# Fitting a Helical Minibinder to Ribosomal Protein L9

A site that mixes hydrocarbon with charge poses a chemical problem: a binder must cover the nonpolar surface without stripping water from polar groups and leaving them unpaired. On 50S ribosomal protein L9 from the Parcubacteria group, such a site spanned a helix and a neighboring stretch of strand and loop.

Target sequence: MKISTTIEKTAEEELKKIQELASGIDGFEVTIQVKVGEEGQLFESINQQKISDKLKDSGFEVKKSQIDLPDPIKELGEFPVKINLEHNLEAEIKVIVAEEKI

Starting binder: SMRRLRRQLNFYMFVLTIIYRRYGLDAERIRARLREIEESSRSLEEEAERVISLIEEEMRTVPMSELVQAILALLVRQLRENLEEIREAARRQ

Folding the sequences together gives this model.
Amino acid sequence: MKISTTIEKTAEEELKKIQELASGIDGFEVTIQVKVGEEGQLFESINQQKISDKLKDSGFEVKKSQIDLPDPIKELGEFPVKINLEHNLEAEIKVIVAEEKI
Amino acid sequence: SMRRLRRQLNFYMFVLTIIYRRYGLDAERIRARLREIEESSRSLEEEAERVISLIEEEMRTVPMSELVQAILALLVRQLRENLEEIREAARRQ
């Protein structure tokens, strides 16, 4: 039946998209724009919660407890951050802390 | 290797959780069931068998759309291929 074939095709595409999303967290780049003071200091540090919120915006539901960040990020730059995924998987993301331009 | 096959099984379990969340099913319940399987299984082979059985049980008992049914059926097919590779690896040592 043509209906059955259409649903199977759509299911294949959806599963492929979900699998690409799932595999895409490793190496994912998260950009967080921050305000800096006149001496280059961050107005606020970047903690696990902020990283979690940014990952959620990109479709990755990662709780702050899964983010291996022993000390908050306090400077601009690029920081490798390990994510403990469900089912004993690990990923490493790149957190890019960049100056917010107004 | 058995390490690659373990990682592949873990990836499929992660994908299952994402499917549940994306299509409005109870992702916390399925995560809890998967964790129980991980903690109580005696081998990678047993773990894979029980994951497949869990998904097939869910497809029979949980209301879900025809599309979600089809997606899960495809995932089960991939898991069965993973299980066959696990069985082959176990026979070789």

All structures were computed, and effects on binding were estimated from them rather than measured. Each candidate was made by mutating the template, the best binder so far, and replaced it only if predicted to improve on it.

## Contacts with Glu8, Glu86 and His87 of the target

The first candidate changed methionine 13 to leucine, glutamate 36 to isoleucine and leucine 74 to histidine. It was predicted to outperform the starting binder. Met13 had made no lasting contact, whereas Leu13 lay against target His87 and hydrogen-bonded to it through the binder's backbone. His74 covered target Ala11 and Glu12 as leucine had, but its polar ring also allowed hydrogen bonding to Glu8. Position 36 stayed outside the interface. Either new interaction may have helped, and all three mutations were kept.

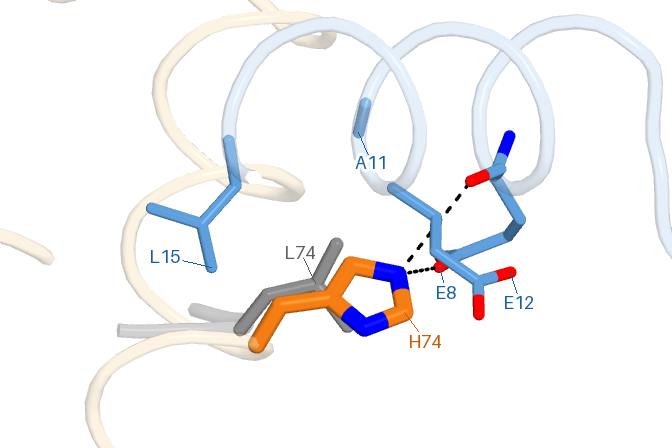
Leucine 74 to histidine near target Glu8, Ala11, Glu12 and Leu15, with the old side chain gray, the new orange and target residues blue. These views use one predicted model apiece and draw its polar contacts as dashes; the text follows the consensus of the predictions, so the two can differ.

Against this template, arginine 31 to lysine with isoleucine 37 to valine gave stronger predicted binding. Lys31 preserved the salt bridge to target Glu86 and also rested against that residue, suggesting a closer fit. Position 37 lacked a steady target contact, although an indirect effect remained possible. Both mutations were carried forward.

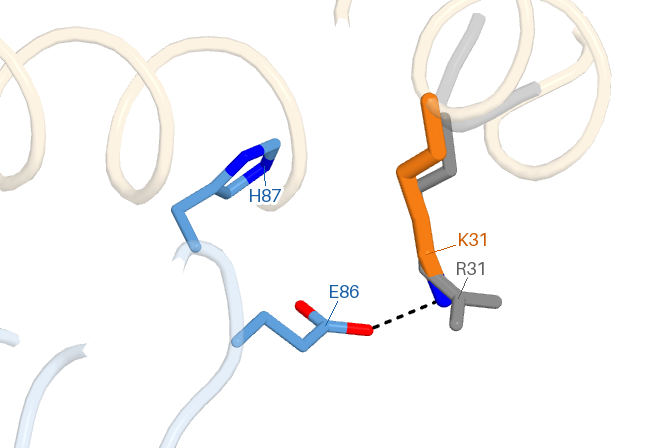
Arginine 31 to lysine near target Glu86 and His87.

## Binder helix 1 and its neighbors

Once phenylalanine 14 to alanine, threonine 17 to glutamate and histidine 74 to leucine were introduced, modelled binding became far weaker. The Phe14 ring had reached from Ala22 on the target helix to Leu85, Glu86 and Leu89; alanine only grazed Ala22. Hydrogen bonds to target His87 and Glu8 also disappeared, so the damage may have had several sources.

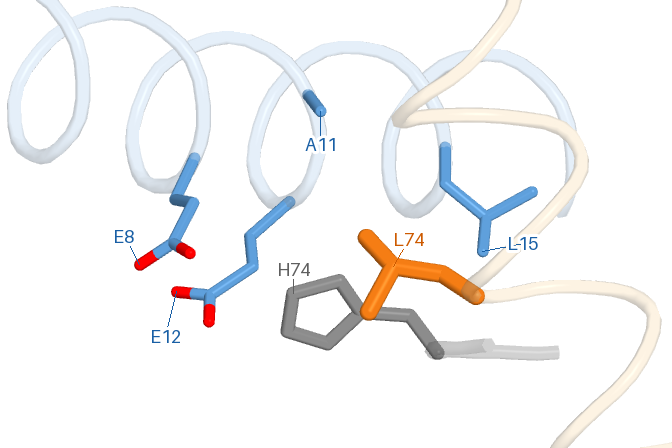
Histidine 74 to leucine near target Glu8, Ala11, Glu12 and Leu15.

With arginine 7 to tyrosine and valine 15 to alanine, the binder's predicted hold was weaker. Tyr7 met target Leu89 more fully than arginine had, but Ala15 scarcely reached target Gln19, where valine had rested. The lost packing plausibly outweighed the gain.

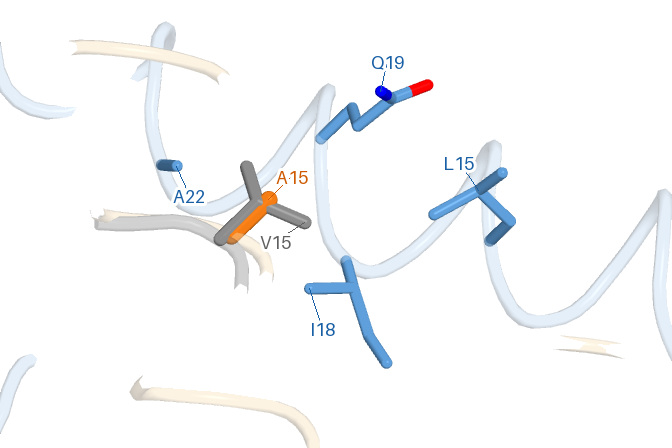
Valine 15 to alanine near target Leu15, Ile18, Gln19 and Ala22.

Leucine 13 to alanine, glutamate 66 to leucine and leucine 75 to isoleucine pointed to a large loss in predicted affinity. Positions 66 and 75 kept their target partners, Ile7 and Leu15. Ala13 still touched target His87, but its backbone hydrogen bond vanished, as did the bond from binder Thr17. Leucine's bulk may have helped align these polar groups.

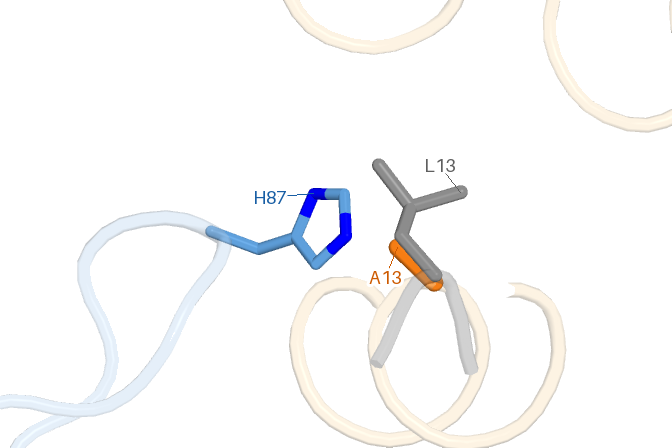
Leucine 13 to alanine near target His87.

A candidate combining phenylalanine 11 to lysine with leucine 13 to methionine was predicted to underperform the template. Phe11 had covered target Gln19, Ala22 and Ser23, whereas the flexible, charged lysine left that helix for Leu89. Met13 stayed beside target His87 without the backbone hydrogen bond. Either loss could have mattered.

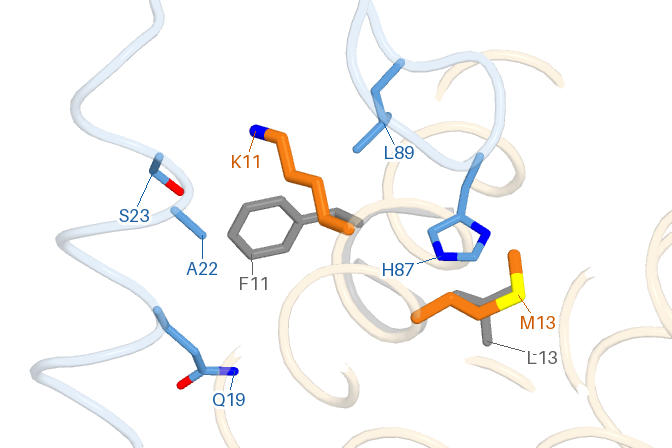
Phenylalanine 11 to lysine and leucine 13 to methionine near target Gln19, Ala22, Ser23, His87 and Leu89.

Relative to the template, phenylalanine 11 to histidine, tyrosine 23 to phenylalanine and isoleucine 71 to methionine gave much weaker computed binding. His11 and Met71 kept their predecessors' partners, but Phe23 lacked the hydroxyl that had bonded to target Glu14. Binder Leu13 and Thr17 also lost their hydrogen bonds to target His87, suggesting a disturbance that spread beyond the mutated sites.

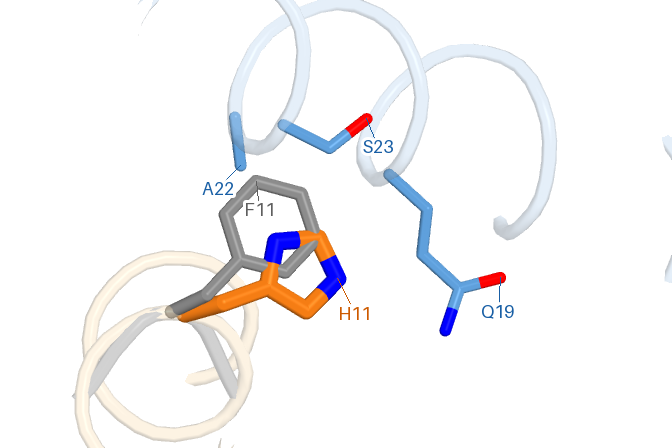
Phenylalanine 11 to histidine near target Gln19, Ala22 and Ser23, with the old binder laid onto the new pose.

## The periphery of the interface

Once arginine 60 to serine, glutamine 69 to alanine and asparagine 82 to leucine were introduced, predicted binding tightened. None of these positions steadily touched the target before or after. Binder Ala70 newly met target Ile3, but the contacts offered little further explanation. This candidate became the template.

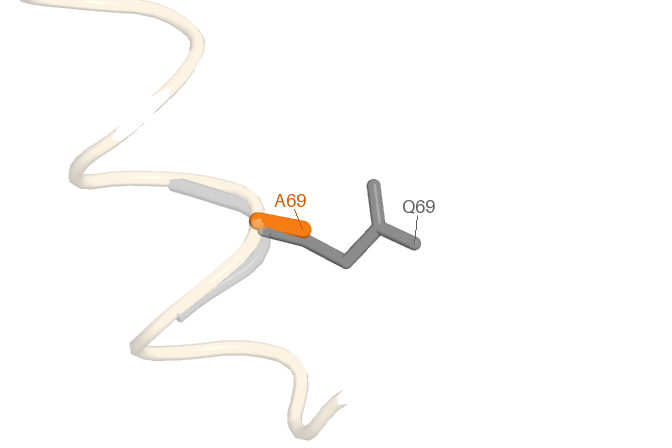
Glutamine 69 to alanine, with no target residue close enough to draw.

With glutamine 8 to arginine and alanine 73 to serine, the modelled hold was essentially unchanged, and the template stayed. Neither position engaged the target. Binder Ala70 parted from target Ile3 at no evident cost, which argued against that contact explaining the preceding gain.

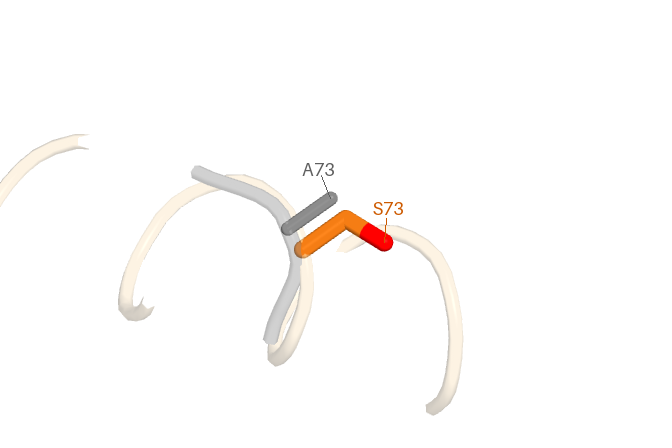
Alanine 73 to serine, with no target residue close enough to draw.

## The nonpolar face of the target helix

Isoleucine 18 to methionine with leucine 34 to valine indicated a loss in predicted affinity. Binder Met18 extended beyond target Ile18 to Leu21 and Ala22, while Val34 remained against target His87. However, binder Phe14 and Tyr23 lost their packing against target Glu86 and Glu14, respectively. The longer side chain may have displaced its neighbors.

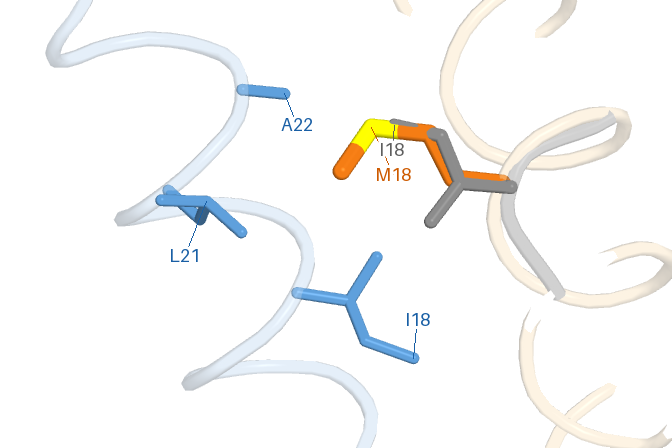
Isoleucine 18 to methionine near target Ile18, Leu21 and Ala22.

The candidate bearing methionine 2 to phenylalanine, phenylalanine 14 to tryptophan and valine 76 to isoleucine was predicted to perform like the template and was not adopted. Trp14 retained phenylalanine's partners, and the other positions stayed clear of the target. The site apparently accepted a larger ring without rewarding it.

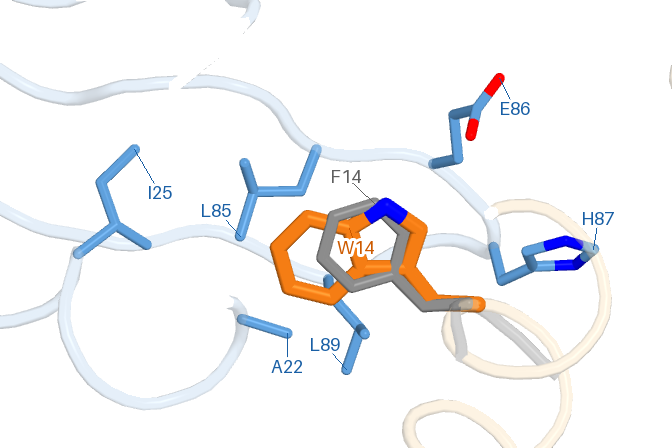
Phenylalanine 14 to tryptophan near target Ala22, Leu85, Glu86 and Leu89.

Compared with the template, lysine 31 to isoleucine, leucine 34 to methionine and isoleucine 71 to valine gave weaker modelled binding. Uncharged Ile31 could not form the salt bridge to target Glu86. The shorter Val71 kept target Ala11 and Leu15 but lost Glu14, while Met34 still met target His87. Lost charge and lost reach were both plausible causes.

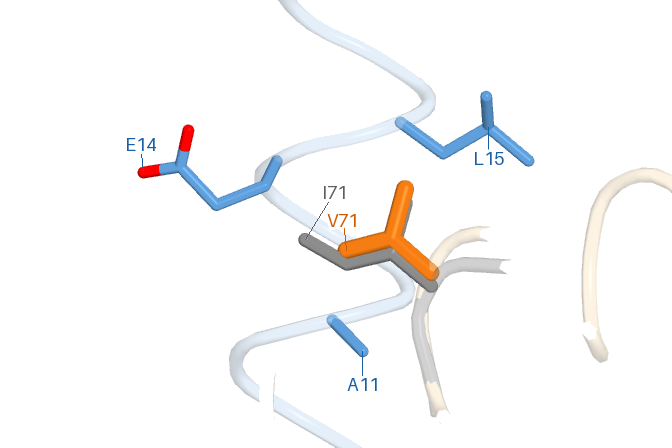
Isoleucine 71 to valine near target Ala11, Glu14 and Leu15.

## Paired contacts on the target's loop and helix

Once arginine 7 to methionine, leucine 13 to valine and alanine 70 to isoleucine were introduced, expected binding became far weaker. Met7 could not replace arginine's hydrogen bond to the target Glu90 backbone, and Val13 lacked the bond to target His87. Position 70 exchanged target Ile3 for Ile7, Glu8 and Ala11, perhaps crowding binder His74, which lost its bond to the Glu8 backbone.

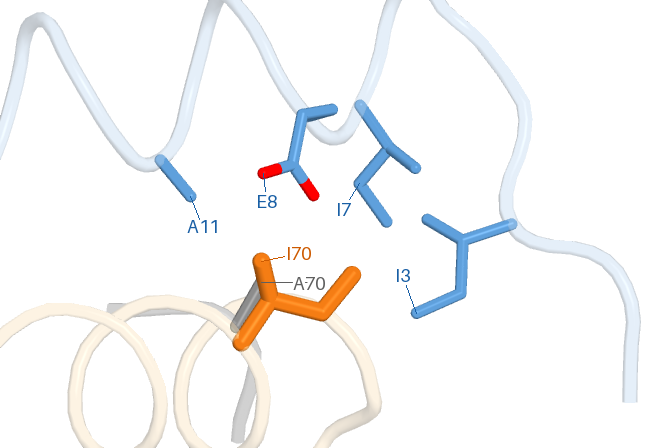
Alanine 70 to isoleucine near target Ile3, Ile7, Glu8 and Ala11.

With asparagine 10 to aspartate, glutamate 66 to leucine and isoleucine 71 to serine, the predicted hold was much weaker. The binder could not be placed reliably, so its new contacts were unknown. Possible causes were removal of the Asn10 amide, a likely hydrogen-bond donor to the target His87 backbone, and of the hydrocarbon covering target Ala11, Glu14 and Leu15.

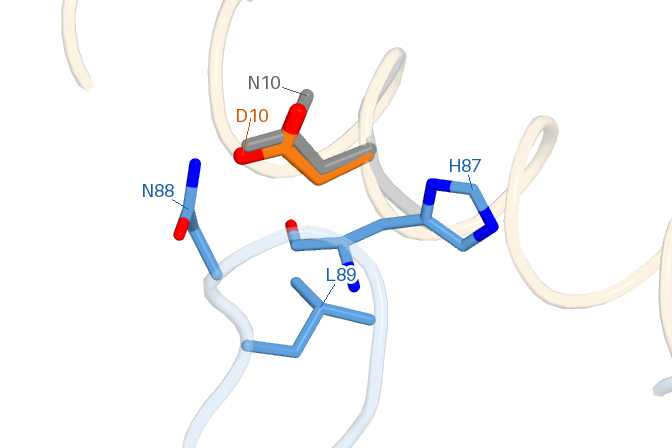
Asparagine 10 to aspartate near target His87, Asn88 and Leu89, with the candidate laid onto the template's pose.

Leucine 13 to methionine, valine 15 to alanine and leucine 75 to phenylalanine pointed to a large drop in computed affinity. Phe75 met target Leu15 more fully, but Ala15 withdrew from target Gln19. Binder positions 13 and 17 lost their hydrogen bonds to target His87, and binder Arg21 lost its salt bridge to target Glu86. As in earlier candidates, changes on helix 1 seemed costly.

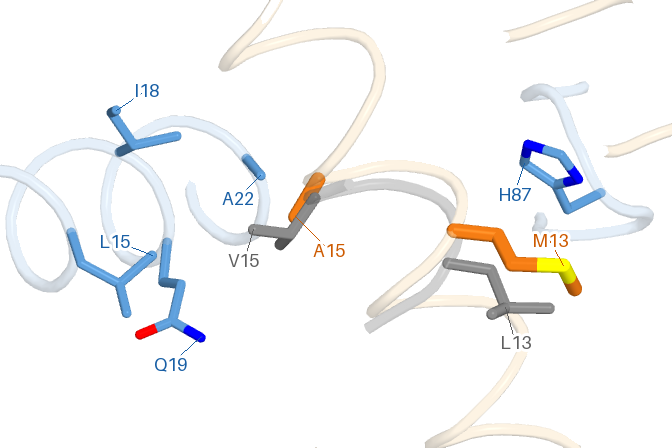
Valine 15 to alanine and leucine 13 to methionine near target Ile18, Gln19, Ala22 and His87.

A candidate with lysine 31 to phenylalanine, leucine 67 to tyrosine and alanine 70 to serine was predicted to underperform the template. Tyr67 reached target Glu14 as well as Thr10 and Ala11, while Ser70 left target Ile3 and merely brushed the helix. Phe31 lay against target His87 instead of pairing with Glu86, again suggesting that the charge mattered.

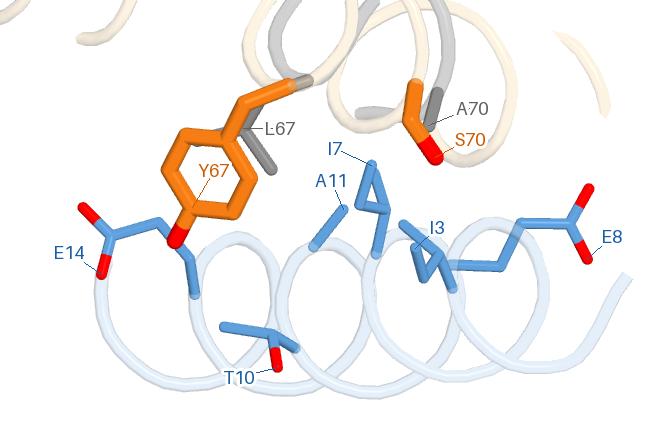
Leucine 67 to tyrosine and alanine 70 to serine near target Ile3, Ile7, Glu8, Thr10, Ala11 and Glu14.

## The assembled interface

The eighth candidate was the best overall, with far stronger predicted binding than the start. It had acquired Leu13, Lys31, Ile36, Val37, Ser60, Ala69, His74 and Leu82.

Final binder: SMRRLRRQLNFYLFVLTIIYRRYGLDAERIKARLRIVEESSRSLEEEAERVISLIEEEMSTVPMSELVAAILAHLVRQLRELLEEIREAARRQ

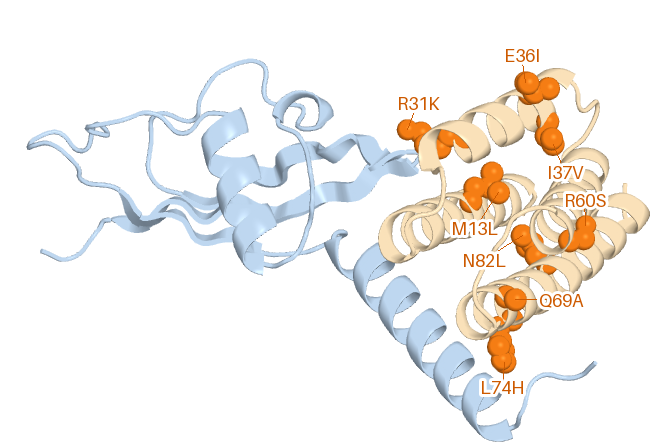
The final complex, with the target pale blue, the binder pale orange and mutated side chains as orange spheres.

The predictions favored an aromatic ring at binder position 14, bridging the target's helix and strands, with nonpolar Phe11, Val15, Ile18, Leu67 and Ile71 covering the helix. At target His87 they favored binder Leu13, flanked by hydrogen-bonding Asn10 and Thr17. The target's glutamates were best met by positive charges or hydrogen-bond donors: binder Lys31 and Arg21 for Glu86, Arg22 and Tyr23 for Glu14, and His74 for the Glu8 backbone.

Because mutations came in groups, these preferences remained inferences. The predictions disfavored candidates that shrank binder positions 14, 15 or 71, replaced Phe11 or Leu13, neutralized Lys31, or added bulk at the expense of existing polar contacts.